Design review of a minibinder against Mycoplasma pneumoniae uS17

The target is uS17, a protein of the small ribosomal subunit of Mycoplasma pneumoniae. The site considered here consists mainly of strands and the loop between them, and it mixes basic side chains with histidines and nonpolar residues.

Target sequence: MKRNQRKVLIGIVKSTKNAKTATVQVESRFKHPLYHKSVVRHKKYQAHNEGEVLAKDGDKVQIVETRPLSATKRFRIAKIIERAK

The binder is a helical miniprotein of 94 residues, and it starts from this sequence: DEEERARYKAERVMRDLENAVENYDFDSSLSDEELYQEVLNMFLEKIEDNIYELFGYDDFPIFYESDDPEVRLFLYIAFIMFEEFFKEFLKEFR

A model of the two together, with the target as the first chain:
């Protein structure tokens, strides 16, 4: 159960200012330990954004964990789910 | 004992949160709920920064839903401390 497995996450691209890198905001939900309600976790990930799958600001994307990576880039853009409107 | 160990780990996270909050420039126009979400996100980040050292986890999403009794106790205590911290923070911030 405590195994290191590749994670697949879905999020919205918030920035592509850095070359070859997209900042992707992922929303997660889990149960609040104290109250009967959900906790919403928003976390930004740095994802490699290069090659044939180029994401742009506002795109809904799938990112996949890659290992090993630099300290700041642990994911890559796997596909564009929905382009920004 | 288990409670003392969980409290120690929760206190470490809370010290990291306190330092982070002291150094962060919060927008004073945020609503109480918006401010809560920002501080909550900082708190969750500090948990995640420490889970490998404290518990040996490296999978953040699974940690929050773990059935491990040690993890459940830690989260319970840490969230109690966080909710109290935020109430005092909000009083002082306003």
């Amino acid at each position: 159960m405590k195994r290191n497995q590749r994670k697949v996450l879905i999020g919205i691209v918030k920035s592509t200012k850095n070359a070859k890198t997209a900042t992707v905001q992922v929303e997660s939900r889990f149960k609040h330990p104290l109250y009967h309600k959900s906790v919403v976790r928003h976390k930004k990930y740095q994802a490699h954004n290069e090659g044939e799958v180029l994401a742009k600001d506002g795109d809904k994307v799938q990112i996949v964990e890659t290992r090993p990576l630099s300290a700041t880039k642990r994911f890559r853009i796997a596909k564009i789910i929905e382009r920004a409107k | 004992d288990e409670e003392e160990r969980a409290r120690y780990k929760a206190e470490r996270v809370m010290r990291d949160l306190e330092n982070a909050v002291e150094n962060y420039d919060f927008d004073s126009s945020l609503s109480d709920e918006e401010l809560y979400q920002e501080v909550l996100n900082m708190f969750l980040e500090k948990i995640e920064d420490n889970i490998y050292e404290l518990f040996g986890y490296d999978d953040f999403p699974i940690f929050y839903e773990s059935d491990d009794p040690e993890v459940r106790l830690f989260l319970y205590i840490a969230f109690i401390m966080f909710e109290e911290f935020f109430k005092e923070f909000l009083k002082e911030f306003r």

All structures and outcomes described here are computed predictions, and none is an experimental measurement. The starting design cannot be placed on the target with any confidence, so it has no dependable contacts to describe. Each trial is made on the best design so far and compared with it.

Trial 1 combines N41L, Y57W and Y76K, and the result is as poor a predicted binder as the start. Binder Asn41 in helix 2 becomes a nonpolar leucine, Tyr57 in a loop takes a larger ring, and Tyr76 in helix 4 trades its ring for a positive charge. The binder still has no reliable position on the target, and the mutations are dropped.

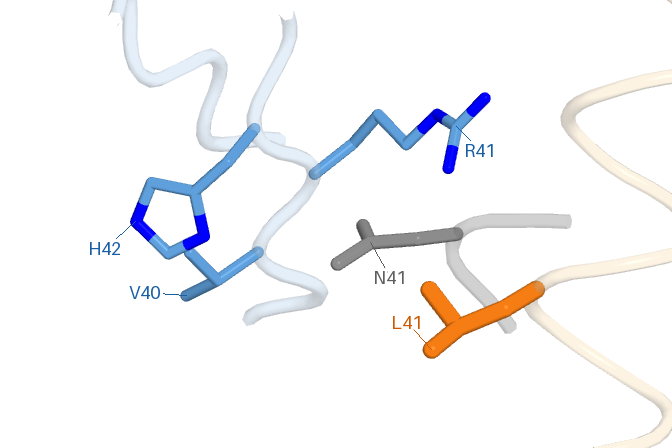
N41L is shown near target Val40, Arg41 and His42, with the old side chain in gray, the new one in orange and the target's residues in blue. Dashes in these pictures mark polar contacts in a single prediction; the text follows the consensus of the predictions, so the two can differ.

Trial 2 makes D58N, which leaves predicted binding just as weak. The mutation removes a negative charge from a binder loop while keeping nearly the same shape. Neither version gives a trustworthy complex from which to read contacts, and Asp58 stays.

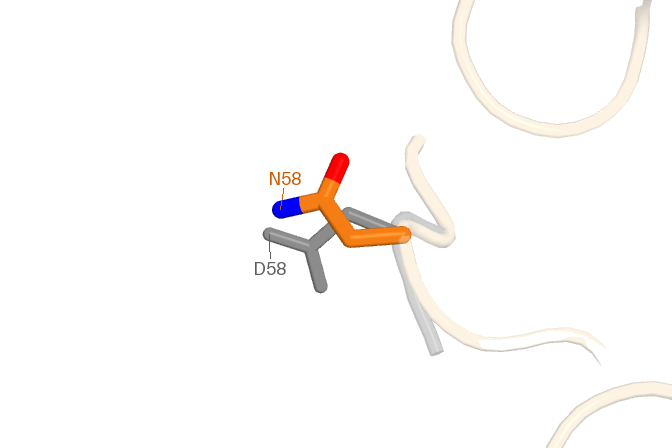
D58N is shown with the old binder laid onto the new pose and no target residue near enough to draw.

Trial 3 tries D58H at the same loop position and performs about like the start in silico. Histidine replaces the small acid with a ring that can donate or accept hydrogen bonds, but the binding mode remains uncertain. Neither way of removing this charge is enough to settle it.

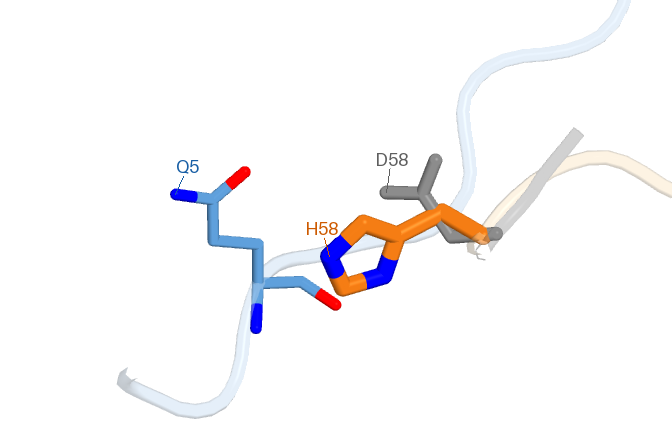
D58H is shown near target Gln5, with the old binder superposed on the new pose.

In trial 4, F79L is no better and no worse by the score. Leucine keeps this position in binder helix 4 hydrophobic while giving up the flat aromatic face. With no credible placement for either design, the tie says little about which side chain suits the target, and Phe79 is retained.

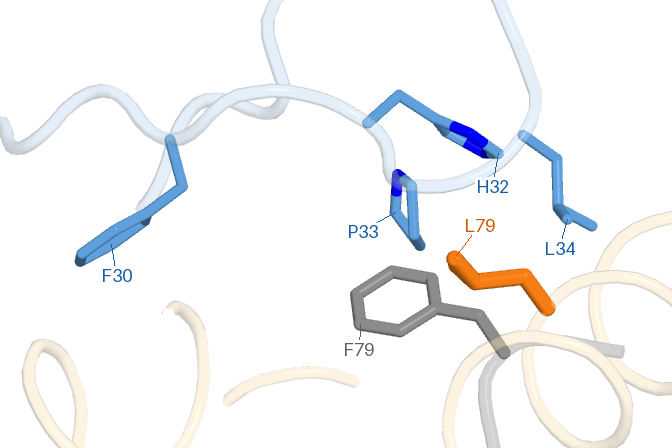
F79L is shown beside target Phe30, His32, Pro33 and Leu34.

Trial 5 brings together N41Q, Y57Q and F79V, and the design is expected to bind as poorly as the start. The binder's amide at position 41 grows longer, its loop tyrosine becomes an amide too, and Phe79 shrinks to a short branched side chain. No dependable interface emerges, so none of these is kept.

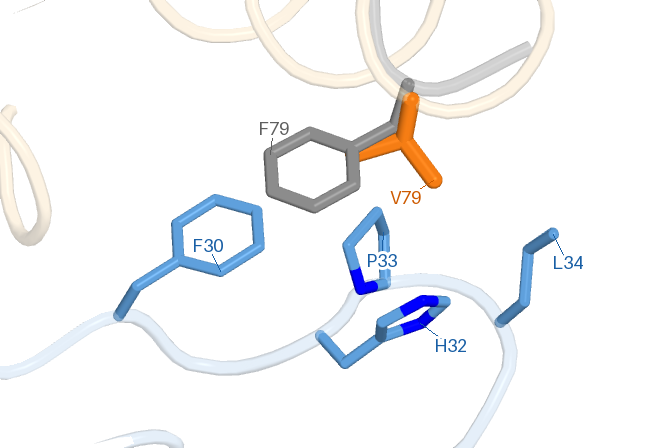
F79V is shown with target Phe30, His32, Pro33 and Leu34, with the old binder overlaid on the new pose.

Trial 6, with N41Q, L44E and E65D, makes no difference to the poor prediction. Alongside the longer amide, it puts an acid in place of a hydrophobic residue in binder helix 2 and shortens an acid in helix 3. Extra negative charge might seem to suit so basic a target, but this combination leaves the binder without a defined seat.

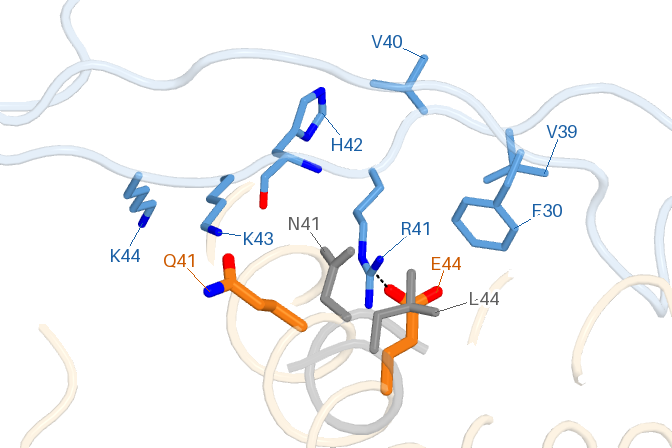
L44E and N41Q are shown with target Phe30 and the stretch from Val39 to Lys44.

Trial 7 makes L40Y and remains level with the start in silico. Tyrosine offers binder helix 2 a broader surface and a hydroxyl group, yet there is no reliable complex in which to see either being used. Leu40 stays.

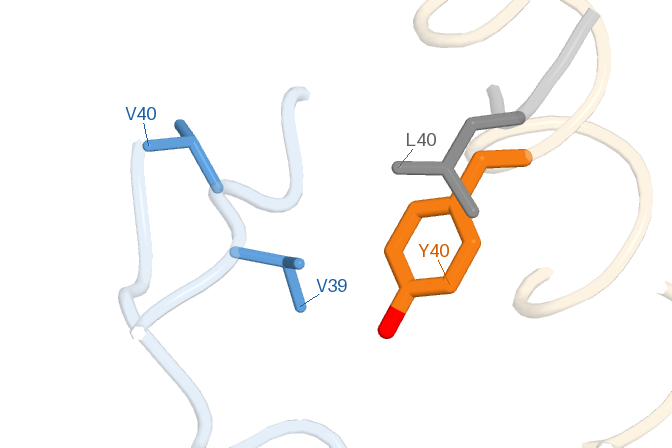
L40Y is shown next to target Val39 and Val40.

Trial 8 combines N41W, Y57D and F60E, giving an equally poor predicted binder. A bulky indole goes onto binder helix 2, while aromatic residues in the loop and helix 3 become acids. The placement is still unresolved, and the set is discarded.

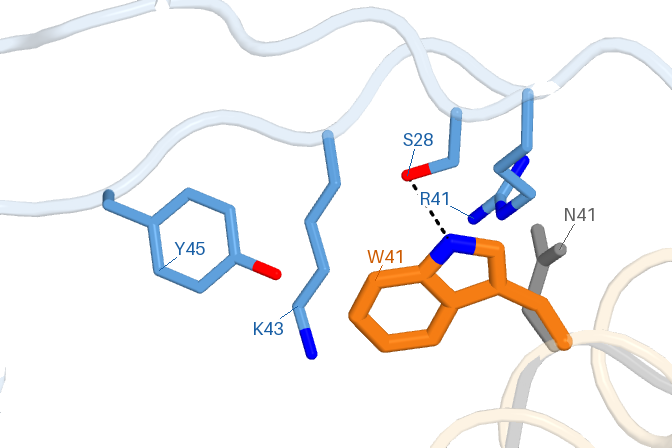
N41W is shown with target Ser28, Arg41, Lys43 and Tyr45, with the old binder laid onto the new pose.

In trial 9, L44K is expected neither to help nor to hurt. It replaces the leucine in binder helix 2 with a flexible, positively charged side chain, and again no clear binding mode appears. Ties with such a poor starting design do not show that a mutation is harmless, because there may be little binding left to lose. The start remains the best design so far.

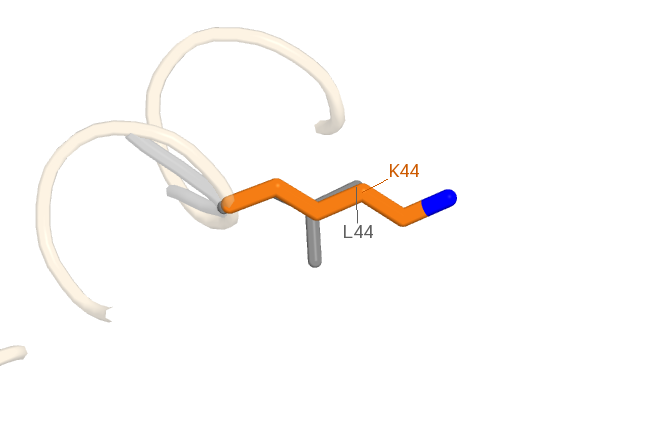
L44K is shown with the old binder superposed on the new pose and no target residue within drawing range.

Trial 10 makes N41D, and this design is predicted to bind more tightly. Where Asn41 had no assignable partner, binder Asp41 now rests against target His42 and forms a hydrogen bond to its backbone, tying helix 2 to a target strand. Aspartate is almost the same size as asparagine, so the gain probably comes from its charge or its different hydrogen bonding. Target His42 lies between Arg41 and Lys43, and an acid near that basic stretch may help this otherwise unsettled binder find a position. N41D is carried forward.

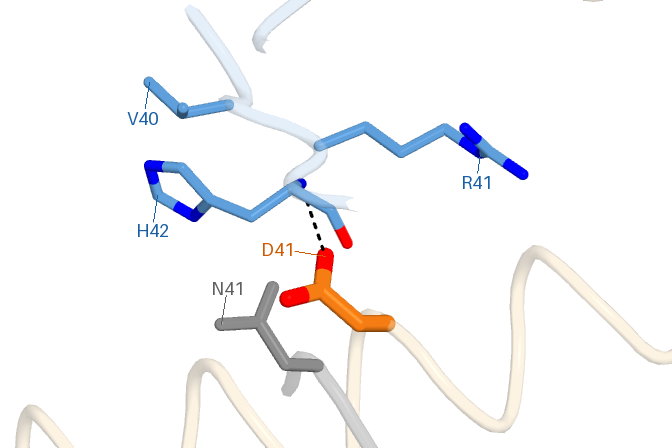
N41D is shown facing target Val40, Arg41 and His42.

Trial 11 applies D41W, Y57I and Y76W, and it underperforms the best design so far in silico. Beforehand, binder Asp41 holds the backbone of target His42, binder Tyr76 lies against target Leu34, and binder Tyr57 has no lasting contact with the target. Afterward, the complex is no longer predicted with confidence. Replacing the small polar residue at 41 with an indole is a plausible cause, but crowding at 76 or a change in the loop could also contribute. All three mutations are dropped.

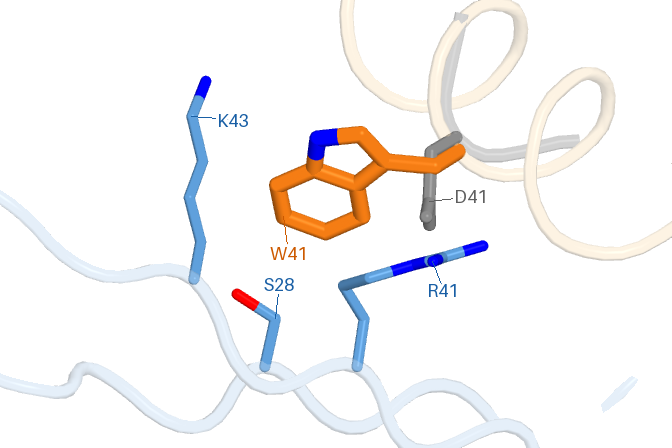
D41W is shown near target Ser28, Arg41 and Lys43, with the old binder overlaid on the new pose.

Trial 12 makes R72K, which yields a far better predicted binder. Arg72 in binder helix 4 only grazes target Pro33, and Lys72 keeps the positive charge without making any persistent target contact. Elsewhere, the hydrogen bond to the backbone of target Lys31 passes from binder Glu65 to binder Tyr64, both in helix 3. Removing the broad guanidinium group may let the binder settle differently around the target loop, although the contacts do not account for so large a gain. R72K joins N41D in the best design so far.

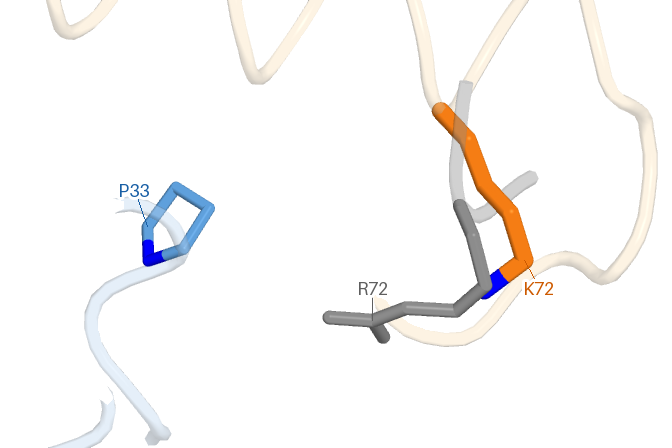
R72K is shown with target Pro33.

In trial 13, Y36H leaves predicted binding about the same. Tyr36 in binder helix 2 just brushes target His32, and the smaller histidine has no regular partner on the target. Binder Tyr76 gains packing against target Pro33 and a hydrogen bond to its backbone. In exchange, binder Asp59 loses its salt bridge to target Lys7, binder Phe79 leaves target Leu34, and binder Glu83 loses its hydrogen bond to target His32. These shifts may roughly cancel, and Tyr36 stays.

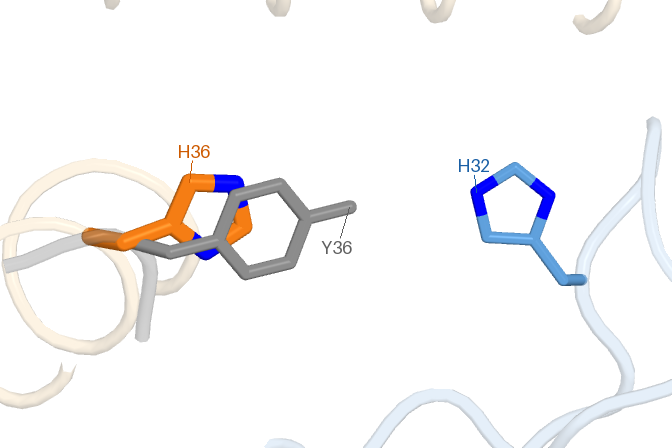
Y36H is shown beside target His32.

Trial 14 makes E48D and is about even by the score. Glu48 in binder helix 2 forms salt bridges with target Arg41 and Lys43, and the shorter aspartate keeps them, presumably because those long basic side chains can adjust their reach. Target Lys2 also picks up a salt bridge with binder Asp58 and packing from binder Ile62, with no evident benefit. Either acid seems to serve at position 48, and glutamate is retained.

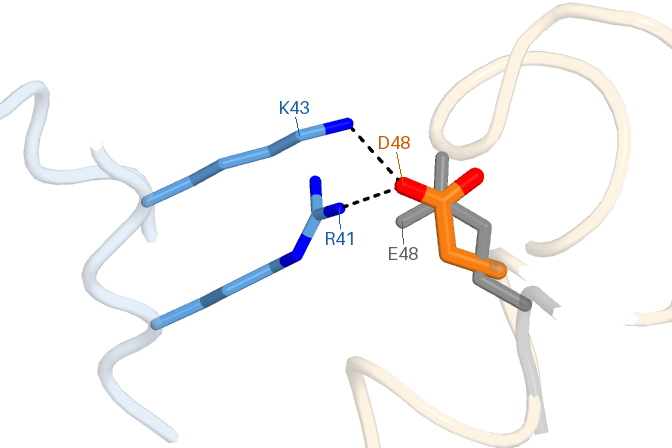
E48D is shown with target Arg41 and Lys43.

Trial 15 tries D41Q, with little change in predicted affinity. In the best design so far, binder Asp41 lies against target His42 and hydrogen bonds to both its backbone and its side chain. Gln41 gives up the side chain bond but reaches the backbones of target Val40 and His42, and lies along target Arg41 and His42. Meanwhile, binder Gln37 loses its own hold on Val40 and His42, binder Leu44 meets target Val39, and binder Asp59 gains packing and a salt bridge with target Arg3. A negative charge at binder position 41 therefore appears unnecessary in this background. Glutamine does not rescue the start in trials 5 and 6, but those designs carry other mutations and lack Lys72. Asp41 stays.

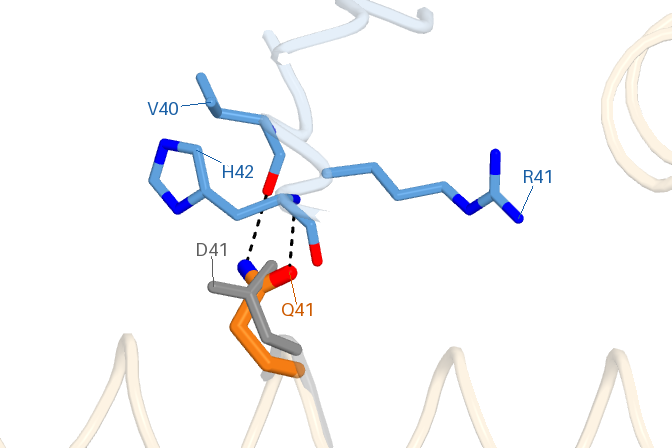
D41Q is shown alongside target Val40, Arg41 and His42.

Trial 16 combines L44F, P61E and I80Y, and it outperforms the best design so far in silico. In binder helix 2, Phe44 covers target Phe30 and Arg41 as leucine did, now with a ring that could pair well with both an aromatic group and a guanidinium. In helix 3, Pro61 has no consistent target contact, whereas Glu61 leans on target Phe30. Replacing proline also restores a backbone NH and relaxes a constraint on the helix. In helix 4, Tyr80 keeps the contact that isoleucine made with target Leu34 and offers a broader face. Fuller packing around Phe30 and Leu34 is a reasonable explanation, but the gain cannot be assigned to any one mutation. All three are carried forward.

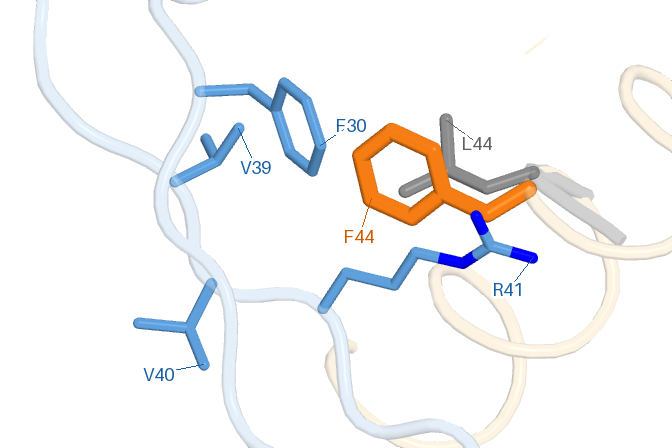
L44F is shown among target Phe30, Val39, Val40 and Arg41.

Trial 17 combines D59P, Y76F and F79W, and the design is predicted to bind far more weakly. Proline removes the salt bridge between binder Asp59 and target Lys7 and restricts the loop's backbone. In binder helix 4, Phe76 keeps tyrosine's contact with target Leu34 and adds Pro33, while Trp79 extends beyond target His32 and Pro33 to Leu34 and Val39. However, binder Phe44 comes away from target Phe30, and binder Tyr80 from target Leu34. The larger ring may displace existing packing, or the altered loop or missing hydroxyl may be responsible, and the trial cannot separate these. Added contacts at the mutated positions are no guarantee of a better interface, and the set is dropped.

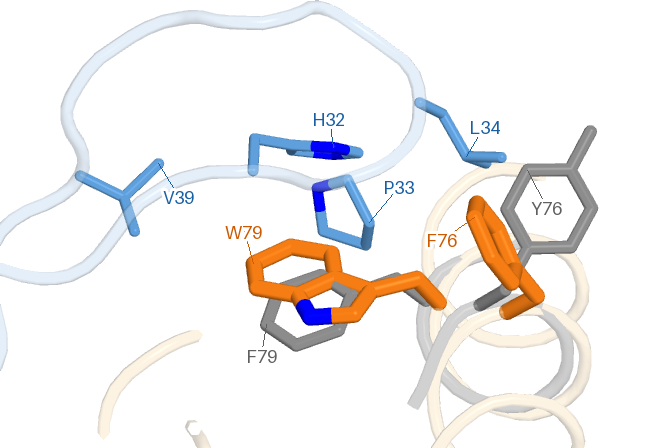
F79W and Y76F are shown with target His32, Pro33, Leu34 and Val39.

In trial 18, D41T is roughly equal by the score to the best design so far. Threonine gives up aspartate's hydrogen bonds to target His42 and only skims that residue. Binder Gln37 gains a hydrogen bond to His42, and binder Leu40 and Phe44 settle against target Val39. At the same time, binder Phe44 leaves target Phe30 and binder Tyr64 loses its packing against target Lys31. Neighboring residues seem able to compensate for position 41 once the wider interface is established. The tie also suggests that losing the contact between Phe44 and Phe30 need not be costly by itself. Asp41 is kept.

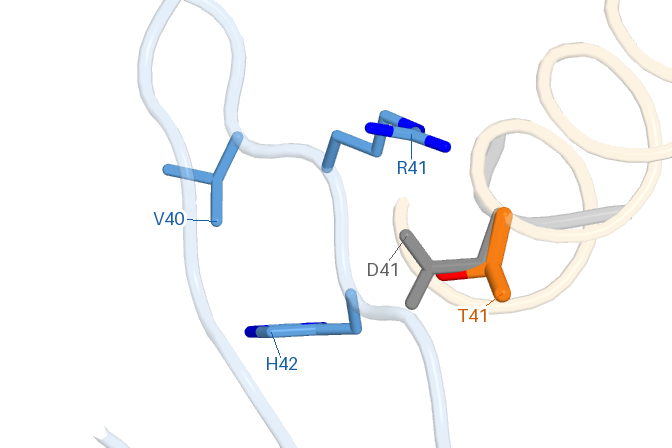
D41T is shown near target Val40, Arg41 and His42.

The best design overall is the one from trial 16, which carries N41D, L44F, P61E, R72K and I80Y. It is a far better predicted binder than the start, and its interface is modelled with confidence.

Final sequence: DEEERARYKAERVMRDLENAVENYDFDSSLSDEELYQEVLDMFFEKIEDNIYELFGYDDFEIFYESDDPEVKLFLYIAFYMFEEFFKEFLKEFR

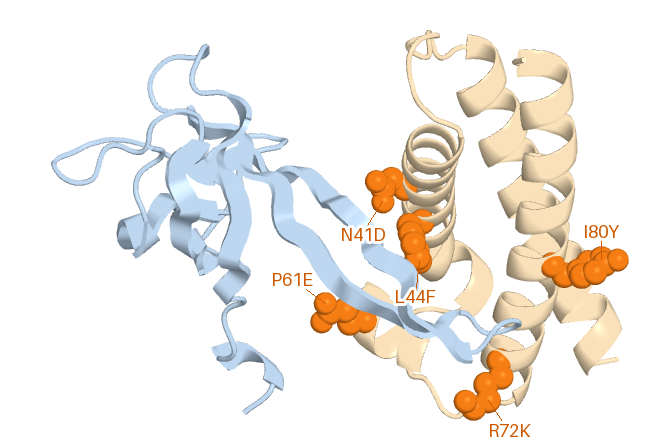
The whole final complex is shown with the target in pale blue, the binder in pale orange and the side chains that differ from the start as orange spheres.

The predictions favor a binder that meets the target strand from Val40 to Lys43 with polar side chains on helix 2. Binder Gln37 bonds to the backbone of target Val40, and binder Asp41 engages target His42. Aspartate is the only residue tried at 41 that improves the start, though glutamine and threonine do about as well in later backgrounds. Binder position 48 suits an acid of either length to pair with target Arg41 and Lys43, and binder Asp59 supplies another acid for target Lys7.

Around target Phe30 and the adjoining loop, the predictions favor largely aromatic packing. Binder Phe44, Phe60 and Tyr64 gather around Phe30 together with Glu61, and Tyr64 also bonds to the backbone of target Lys31. On helix 4, binder Tyr76 and Tyr80 cover target Leu34, binder Phe79 lies on target His32 and Pro33, and binder Glu83 bonds to His32 while resting against target Tyr35. Most of these roles are read from the modelled complex and have not been isolated by single mutations. The preference for lysine over arginine at binder position 72 is isolated and large, even though that lysine makes no lasting target contact.

The combinations to avoid are those that put tryptophan at binder positions 41 and 76 along with Y57I, or at 79 along with D59P and Y76F. Individual blame is uncertain in both, but the predictions favor keeping position 41 polar, the loop acid at 59 in place, and the rings at 76 and 79 at their present size.